# A minibinder at the helical face of a DUF2383 protein

The target, a DUF2383 domain-containing protein from Eubacteriales: MINDVELLQDICESSEMGRDSIMHVIKLTDDPGFRKTLETQLTEFANMYDTADKMLQERGSRPSSIGPVAKAASYVTATMKTLKENTPSCIAEMMIQGSTMGITKLTRQLNEYDGSDDSAARLAQKQLKTEQANIDEMKKFL

The starting binder, 66 residues long: SKAEEDAAKMLEFAKIFIAMGREQLVEHGDVKKADVALDMAIEVLDDVVRLLREDRAERARRGEPN

Computed backbone of the complex, before any changes:
């Protein structure tokens, strides 16, 4: 079982990863429609992070991140791939893969959630809906 | 310590990003891709500094138990 603080920390963690990923890949594409889609998704992740962070502060807590070694290692692989091929299709494929992993992880955490706070659960459900919508948008660029 | 071990591993990743940036610049003449790789290196280095500062602050708060 996980509590509301742990759930909110997971939301911050995934939103930070999503935001940071877009900040890097957006520099690699000049396609105006694709850039606009990436900017929209960047804003969504930033807003989700800020909301979860605010809710954590109200609970006397702070955001967490994945371990810094694991974070750095994951960025090496993603960066190698995008430097080799940075077409909108390649970037969209990577974004879909990341969002799918995020949905899987957050769903597991909701299944383990103790239900201690309905507002944390609602934010997590909003994140799942946002990630799925983001996948649907990225499919248009495959 | 755990922090020092993590910092060492992270520094190795920062070196990889720097090498990627150099390769893009020198071998491909691609300033844009080099910039992306170097930004990643800088972010990892900032994380190393933050990790080591947090470790020092935690030790100070605990009085560095034996």

The site was largely helical. Binder helix 1 lay along a mostly hydrophobic strip from target P68 to L83, while helix 2 met the edge of that strip and a more polar patch around target H24, K27, L28 and D30. All structures and binding outcomes here were predicted by computation, not measured.

## The hydrophobic strip and its ends

The first candidate carried F13A in helix 1, and predicted affinity was lower. The phenylalanine had rested on target A72, A73 and V76, small nonpolar residues that a broad ring can cover. The alanine variant could not be placed reliably, probably because a methyl group covered too little of that surface.

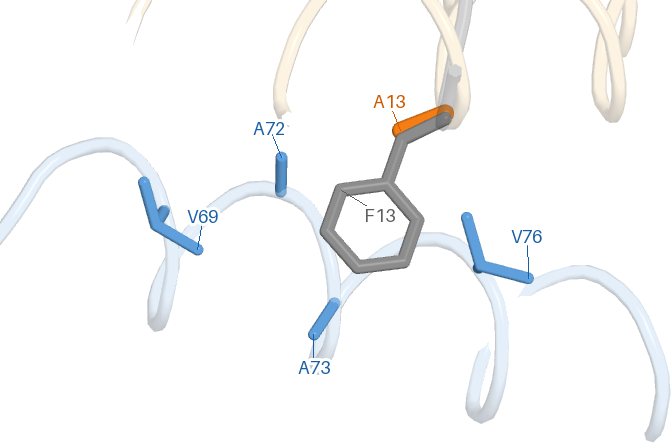
F13A beside target V69, A72, A73 and V76, with the old side chain gray, the new one orange and target residues blue. Here and below, any dashes link polar atoms that lie close in one sampled model; the text goes by what most predictions agree on, which may be fewer bonds.

With F13M and F17W together, computed binding went down sharply. Binder F17, a turn beyond F13, had lain against target Y75, V76 and T79. No dependable pose emerged, and either the loss of one ring or the enlargement of the other could have been responsible.

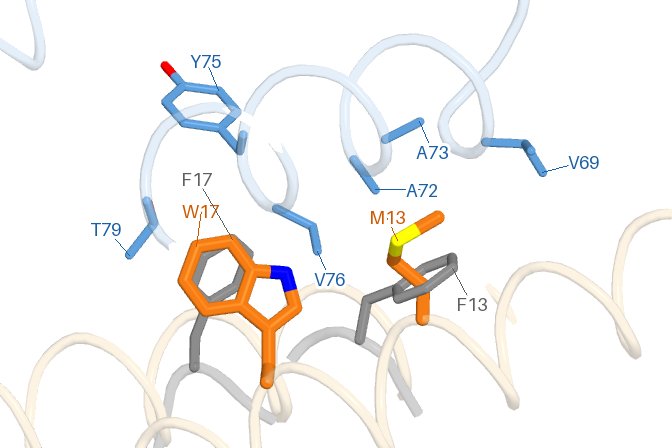
F13M and F17W along the target strip from V69 to T79.

K33L, in helix 2, was predicted to be very harmful. The lysine had leaned on target L83 and hydrogen-bonded to its backbone. Leucine offers hydrocarbon but no side-chain donor, which may explain why the binder's placement became uncertain.

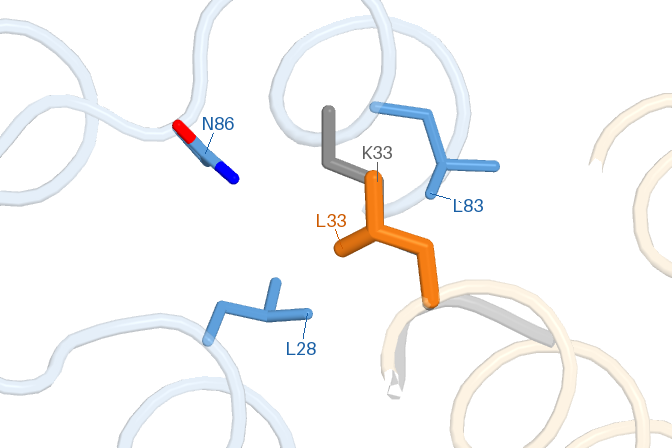
K33L near target L28, L83 and N86.

Pairing K9E with F13H made the modelled interaction much weaker. Binder K9 had touched target V69, next to the patch under F13. The pair reversed a charge and put a smaller, polar ring opposite nonpolar residues, but it gave no trustworthy pose, and the two effects could not be separated.

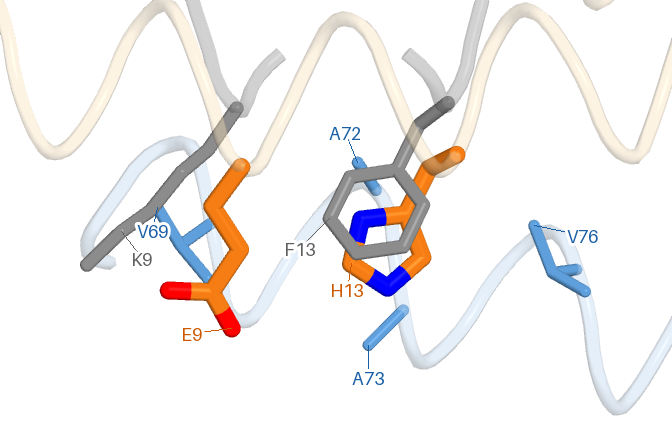
K9E and F13H facing target V69, A72, A73 and V76.

## Around target L28 and L83

The next candidate combined K32R and V36Y in helix 2, and predicted affinity was far higher. R32 kept the lysine's salt bridge to target D30, adding contact with target L28 and a hydrogen bond to the backbone of target K27. Where valine had met only target K27 and L28, Y36 also reached target H24 and T79 and hydrogen-bonded to the H24 backbone. A long ring with a polar tip seemed well suited to spanning these two target helices. This candidate became the incumbent.

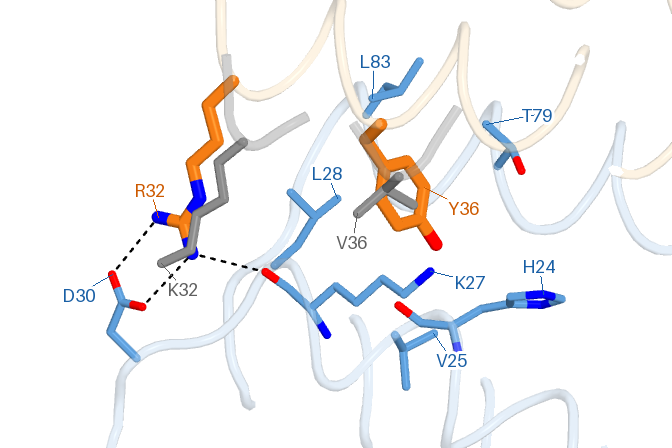
K32R and V36Y among target H24, K27, L28, D30 and T79.

On that background, K33I was predicted to destabilize the complex severely. Isoleucine could not supply the lysine's hydrogen bond to the backbone of target L83, and no reliable pose was found. As with leucine, hydrophobic bulk appeared to be a poor substitute.

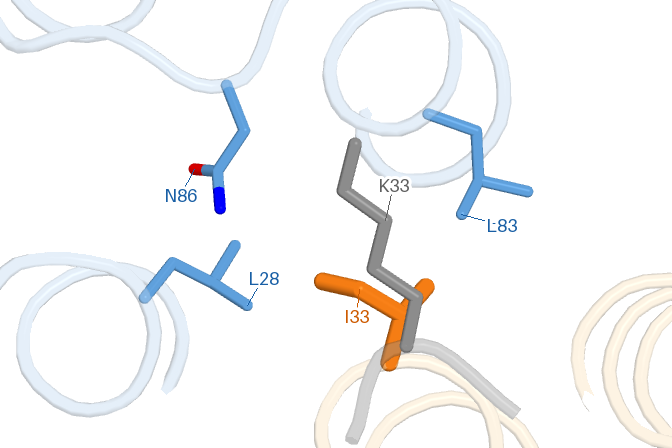
K33I with target L28, L83 and N86.

## Along both binder helices

K9E alone was predicted to be harmless, though no improvement, so the incumbent stayed. Glutamate lay against target V69 as lysine had, suggesting that this contact used the side chain's carbons regardless of charge. In hindsight, F13H was the likelier culprit in the earlier pair.

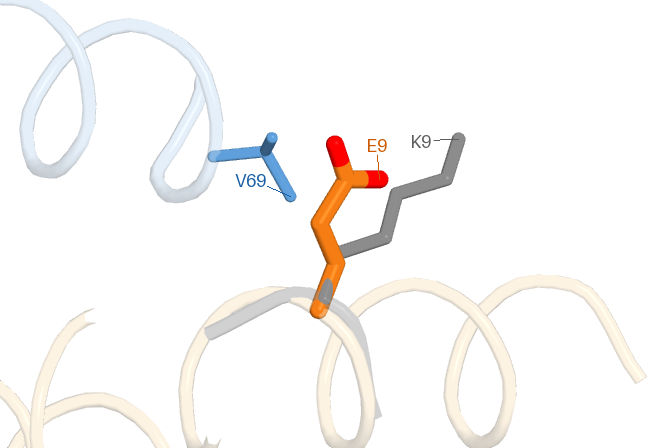
K9E next to target V69.

Computed binding fell steeply with F17Y and K33R. Y17 gained hydrogen bonds to the backbone at target A72 and V76 but lost the ring's contact with target Y75. R33 preserved the interactions with target L83 and added a hydrogen bond to target N86. Burying a hydroxyl in the nonpolar strip may have cost more than the new bonds repaid, although neither replacement was tested alone.

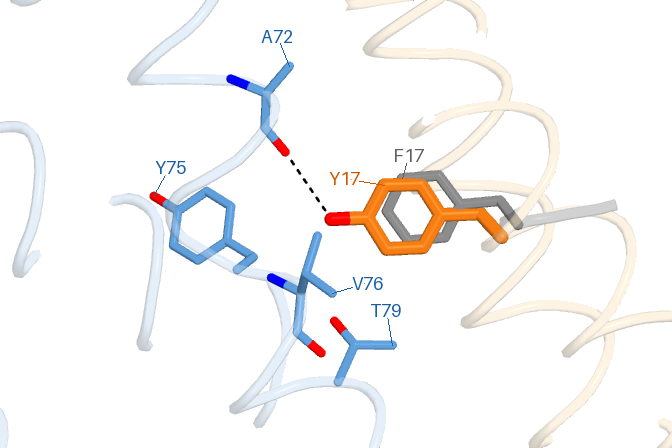
F17Y against target A72, Y75, V76 and T79.

E43R, in helix 2, left the modelled interaction far weaker. The glutamate had touched and hydrogen-bonded to target H24. Arginine gave this up and brought a positive charge near target K27, so repulsion probably compounded the loss.

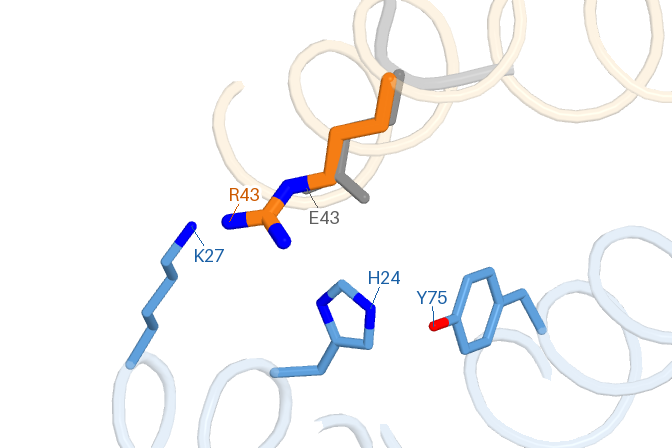
E43R near target H24, K27 and Y75.

The double charge reversal R32E and K33E was predicted to be highly harmful. Binder R32 had paired with target D30, and binder K33 had donated a hydrogen bond to the backbone of target L83. Glutamate would be expected to repel the aspartate and offer no donor to the backbone, consistent with the lack of a credible pose.

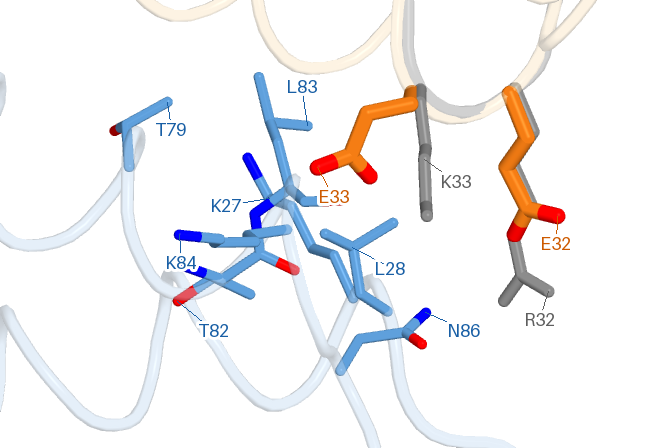
R32E and K33E, laid onto the earlier design's pose, with target K27, L28, L83 and N86.

For M20W with K33F, predicted affinity was much lower. Binder M20, in helix 1, had fitted against target M80 and L83, and the variant had no well-defined placement. A rigid tryptophan may have been too bulky there, but losing the lysine's bond to target L83 could have sufficed.

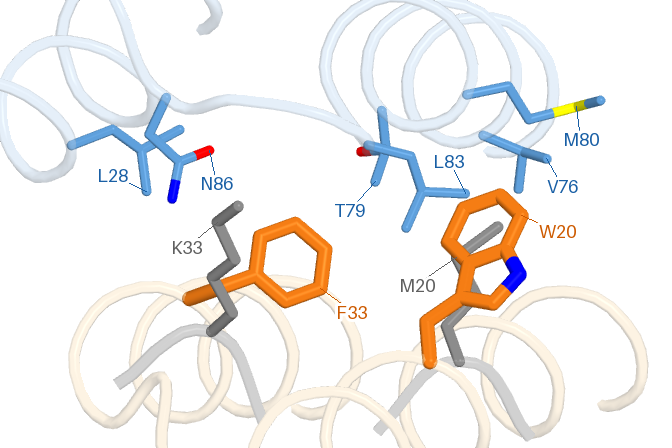
M20W and K33F around target L28, T79, M80 and L83.

Reverting one position with R32K left computed binding about level, and the incumbent kept its arginine. The lysine only grazed target K27 and D30, so the arginine's richer contacts apparently added little. Because this candidate differed from the start only by V36Y, it identified the tyrosine as the main source of the earlier gain.

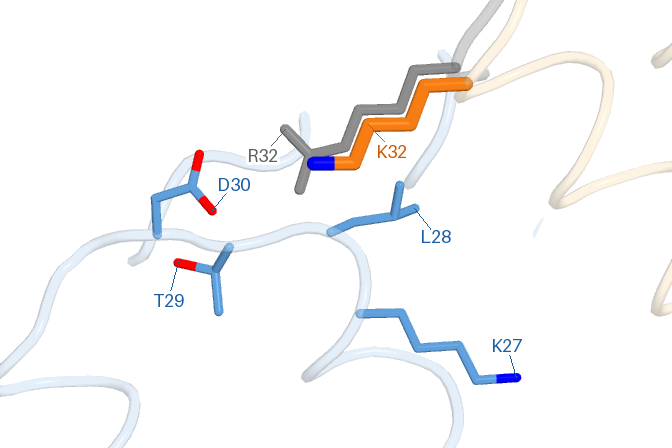
R32K beside target K27, L28, T29 and D30.

## From target A72 to L83

V44I, in helix 2, was predicted to destabilize the complex greatly. Valine had just brushed target A72, whereas isoleucine packed against it. The contacts did not explain the loss, though the extra carbon may have crowded the neighboring helices.

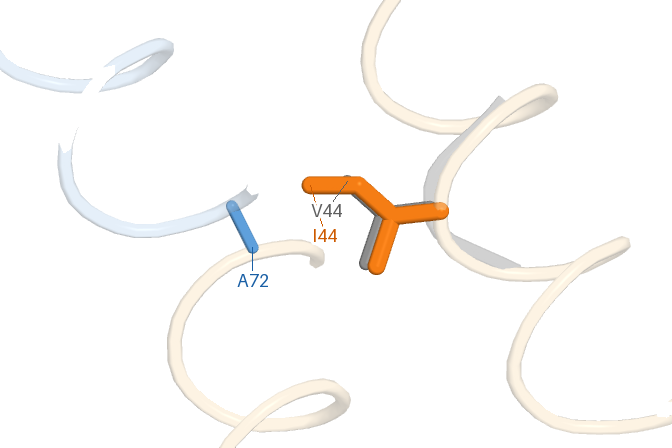
V44I opposite target A72.

With I16A in helix 1, the modelled interaction got stronger. Isoleucine had made only glancing contact with target V76, and alanine made no lasting contact with the target. Elsewhere, however, binder M20 now reached target T79, and binder K33 reached target L28. Trimming a marginal side chain may have let the others settle closer. I16A joined K32R and V36Y in the new incumbent.

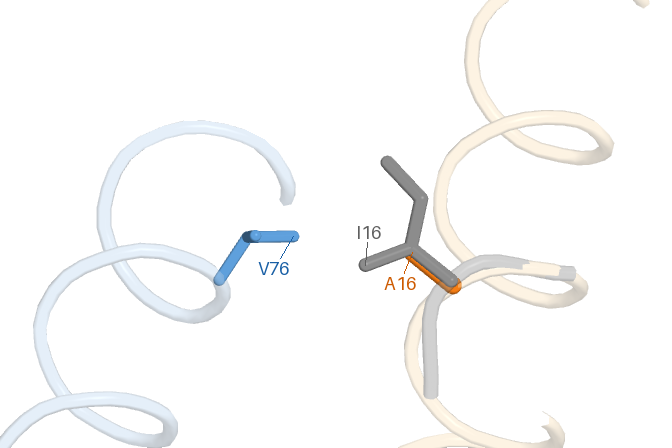
I16A near target V76.

Combining K9E with F13A drove computed binding far down. E9 still met target V69, but A13 only skimmed target A72 and V76. Binder K33 also lost target L28, and binder D39 lost its salt bridge to target K27. Given the earlier single replacements, the missing ring was the probable cause, with effects extending to helix 2.

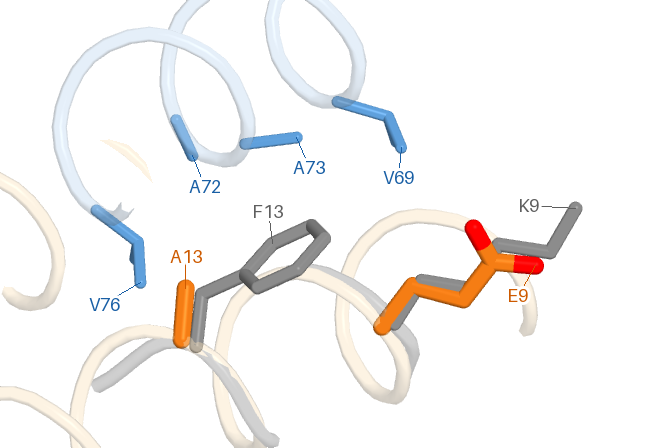
K9E and F13A with target V69, A72, A73 and V76.

Predicted affinity was essentially unchanged by F17M, which was not carried forward. Methionine covered target Y75, V76 and T79 as phenylalanine had, while binder Y36 gained contact with target L83 and binder K33 lost target L28. Position 17 therefore seemed to need nonpolar bulk more than an aromatic ring.

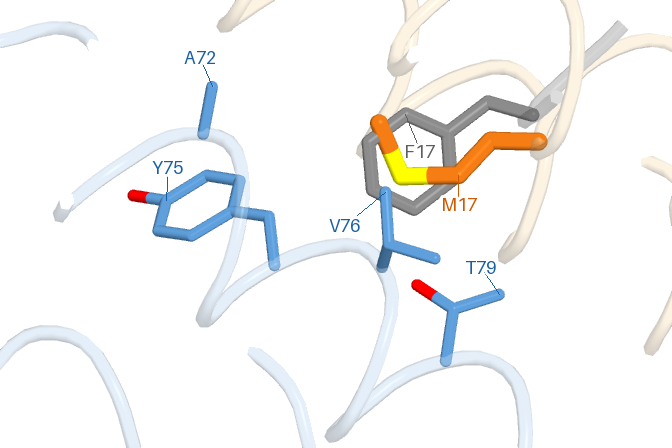
F17M facing target A72, Y75, V76 and T79.

M20K together with R32A was predicted to be strongly harmful. Binder M20 had nestled among target T79, M80 and L83, and binder R32 had engaged target K27, L28 and D30. The variant could not be positioned with confidence. A charge on the hydrophobic strip was a plausible cause, but so was losing the basic side chain near target D30.

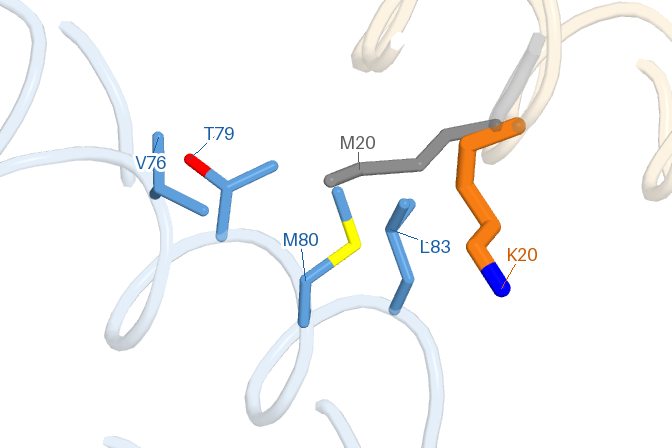
M20K among target V76, T79, M80 and L83.

## The whole interface

The best design carried I16A, K32R and V36Y, with a confidently modelled interface and far higher predicted affinity than the start.

Its sequence: SKAEEDAAKMLEFAKAFIAMGREQLVEHGDVRKADYALDMAIEVLDDVVRLLREDRAERARRGEPN

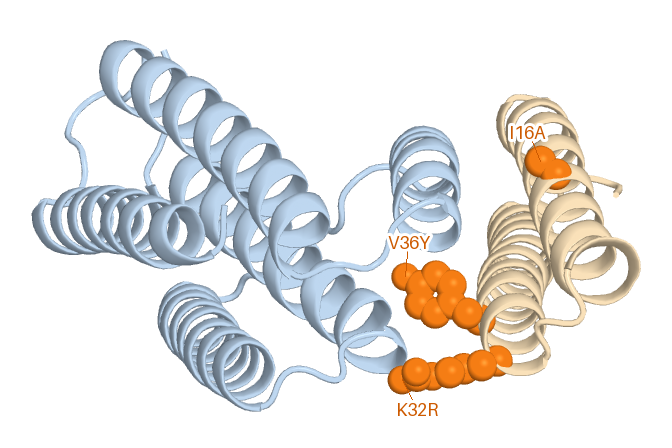
The final complex, with the target pale blue, the binder pale orange and the side chains changed by I16A, K32R and V36Y as orange spheres.

On binder helix 1, the predictions favored a nonpolar face: phenylalanine at 13, phenylalanine or methionine at 17, and a small residue at 16. Methionine probably suited position 20, though it was never varied alone, and position 9 accepted either charge. On helix 2, they favored tyrosine at 36 to span the target helices, lysine at 33 to bond to the backbone of target L83, and glutamate at 43 facing target H24. Either lysine or arginine served at 32.

The predictions argued against shrinking binder F13, making position 33 hydrophobic, placing a positive charge at 43 near target K27, or enlarging binder V44 to isoleucine. Polar replacements at binder positions 13, 17 and 20 also looked risky, although each was tried only alongside another change.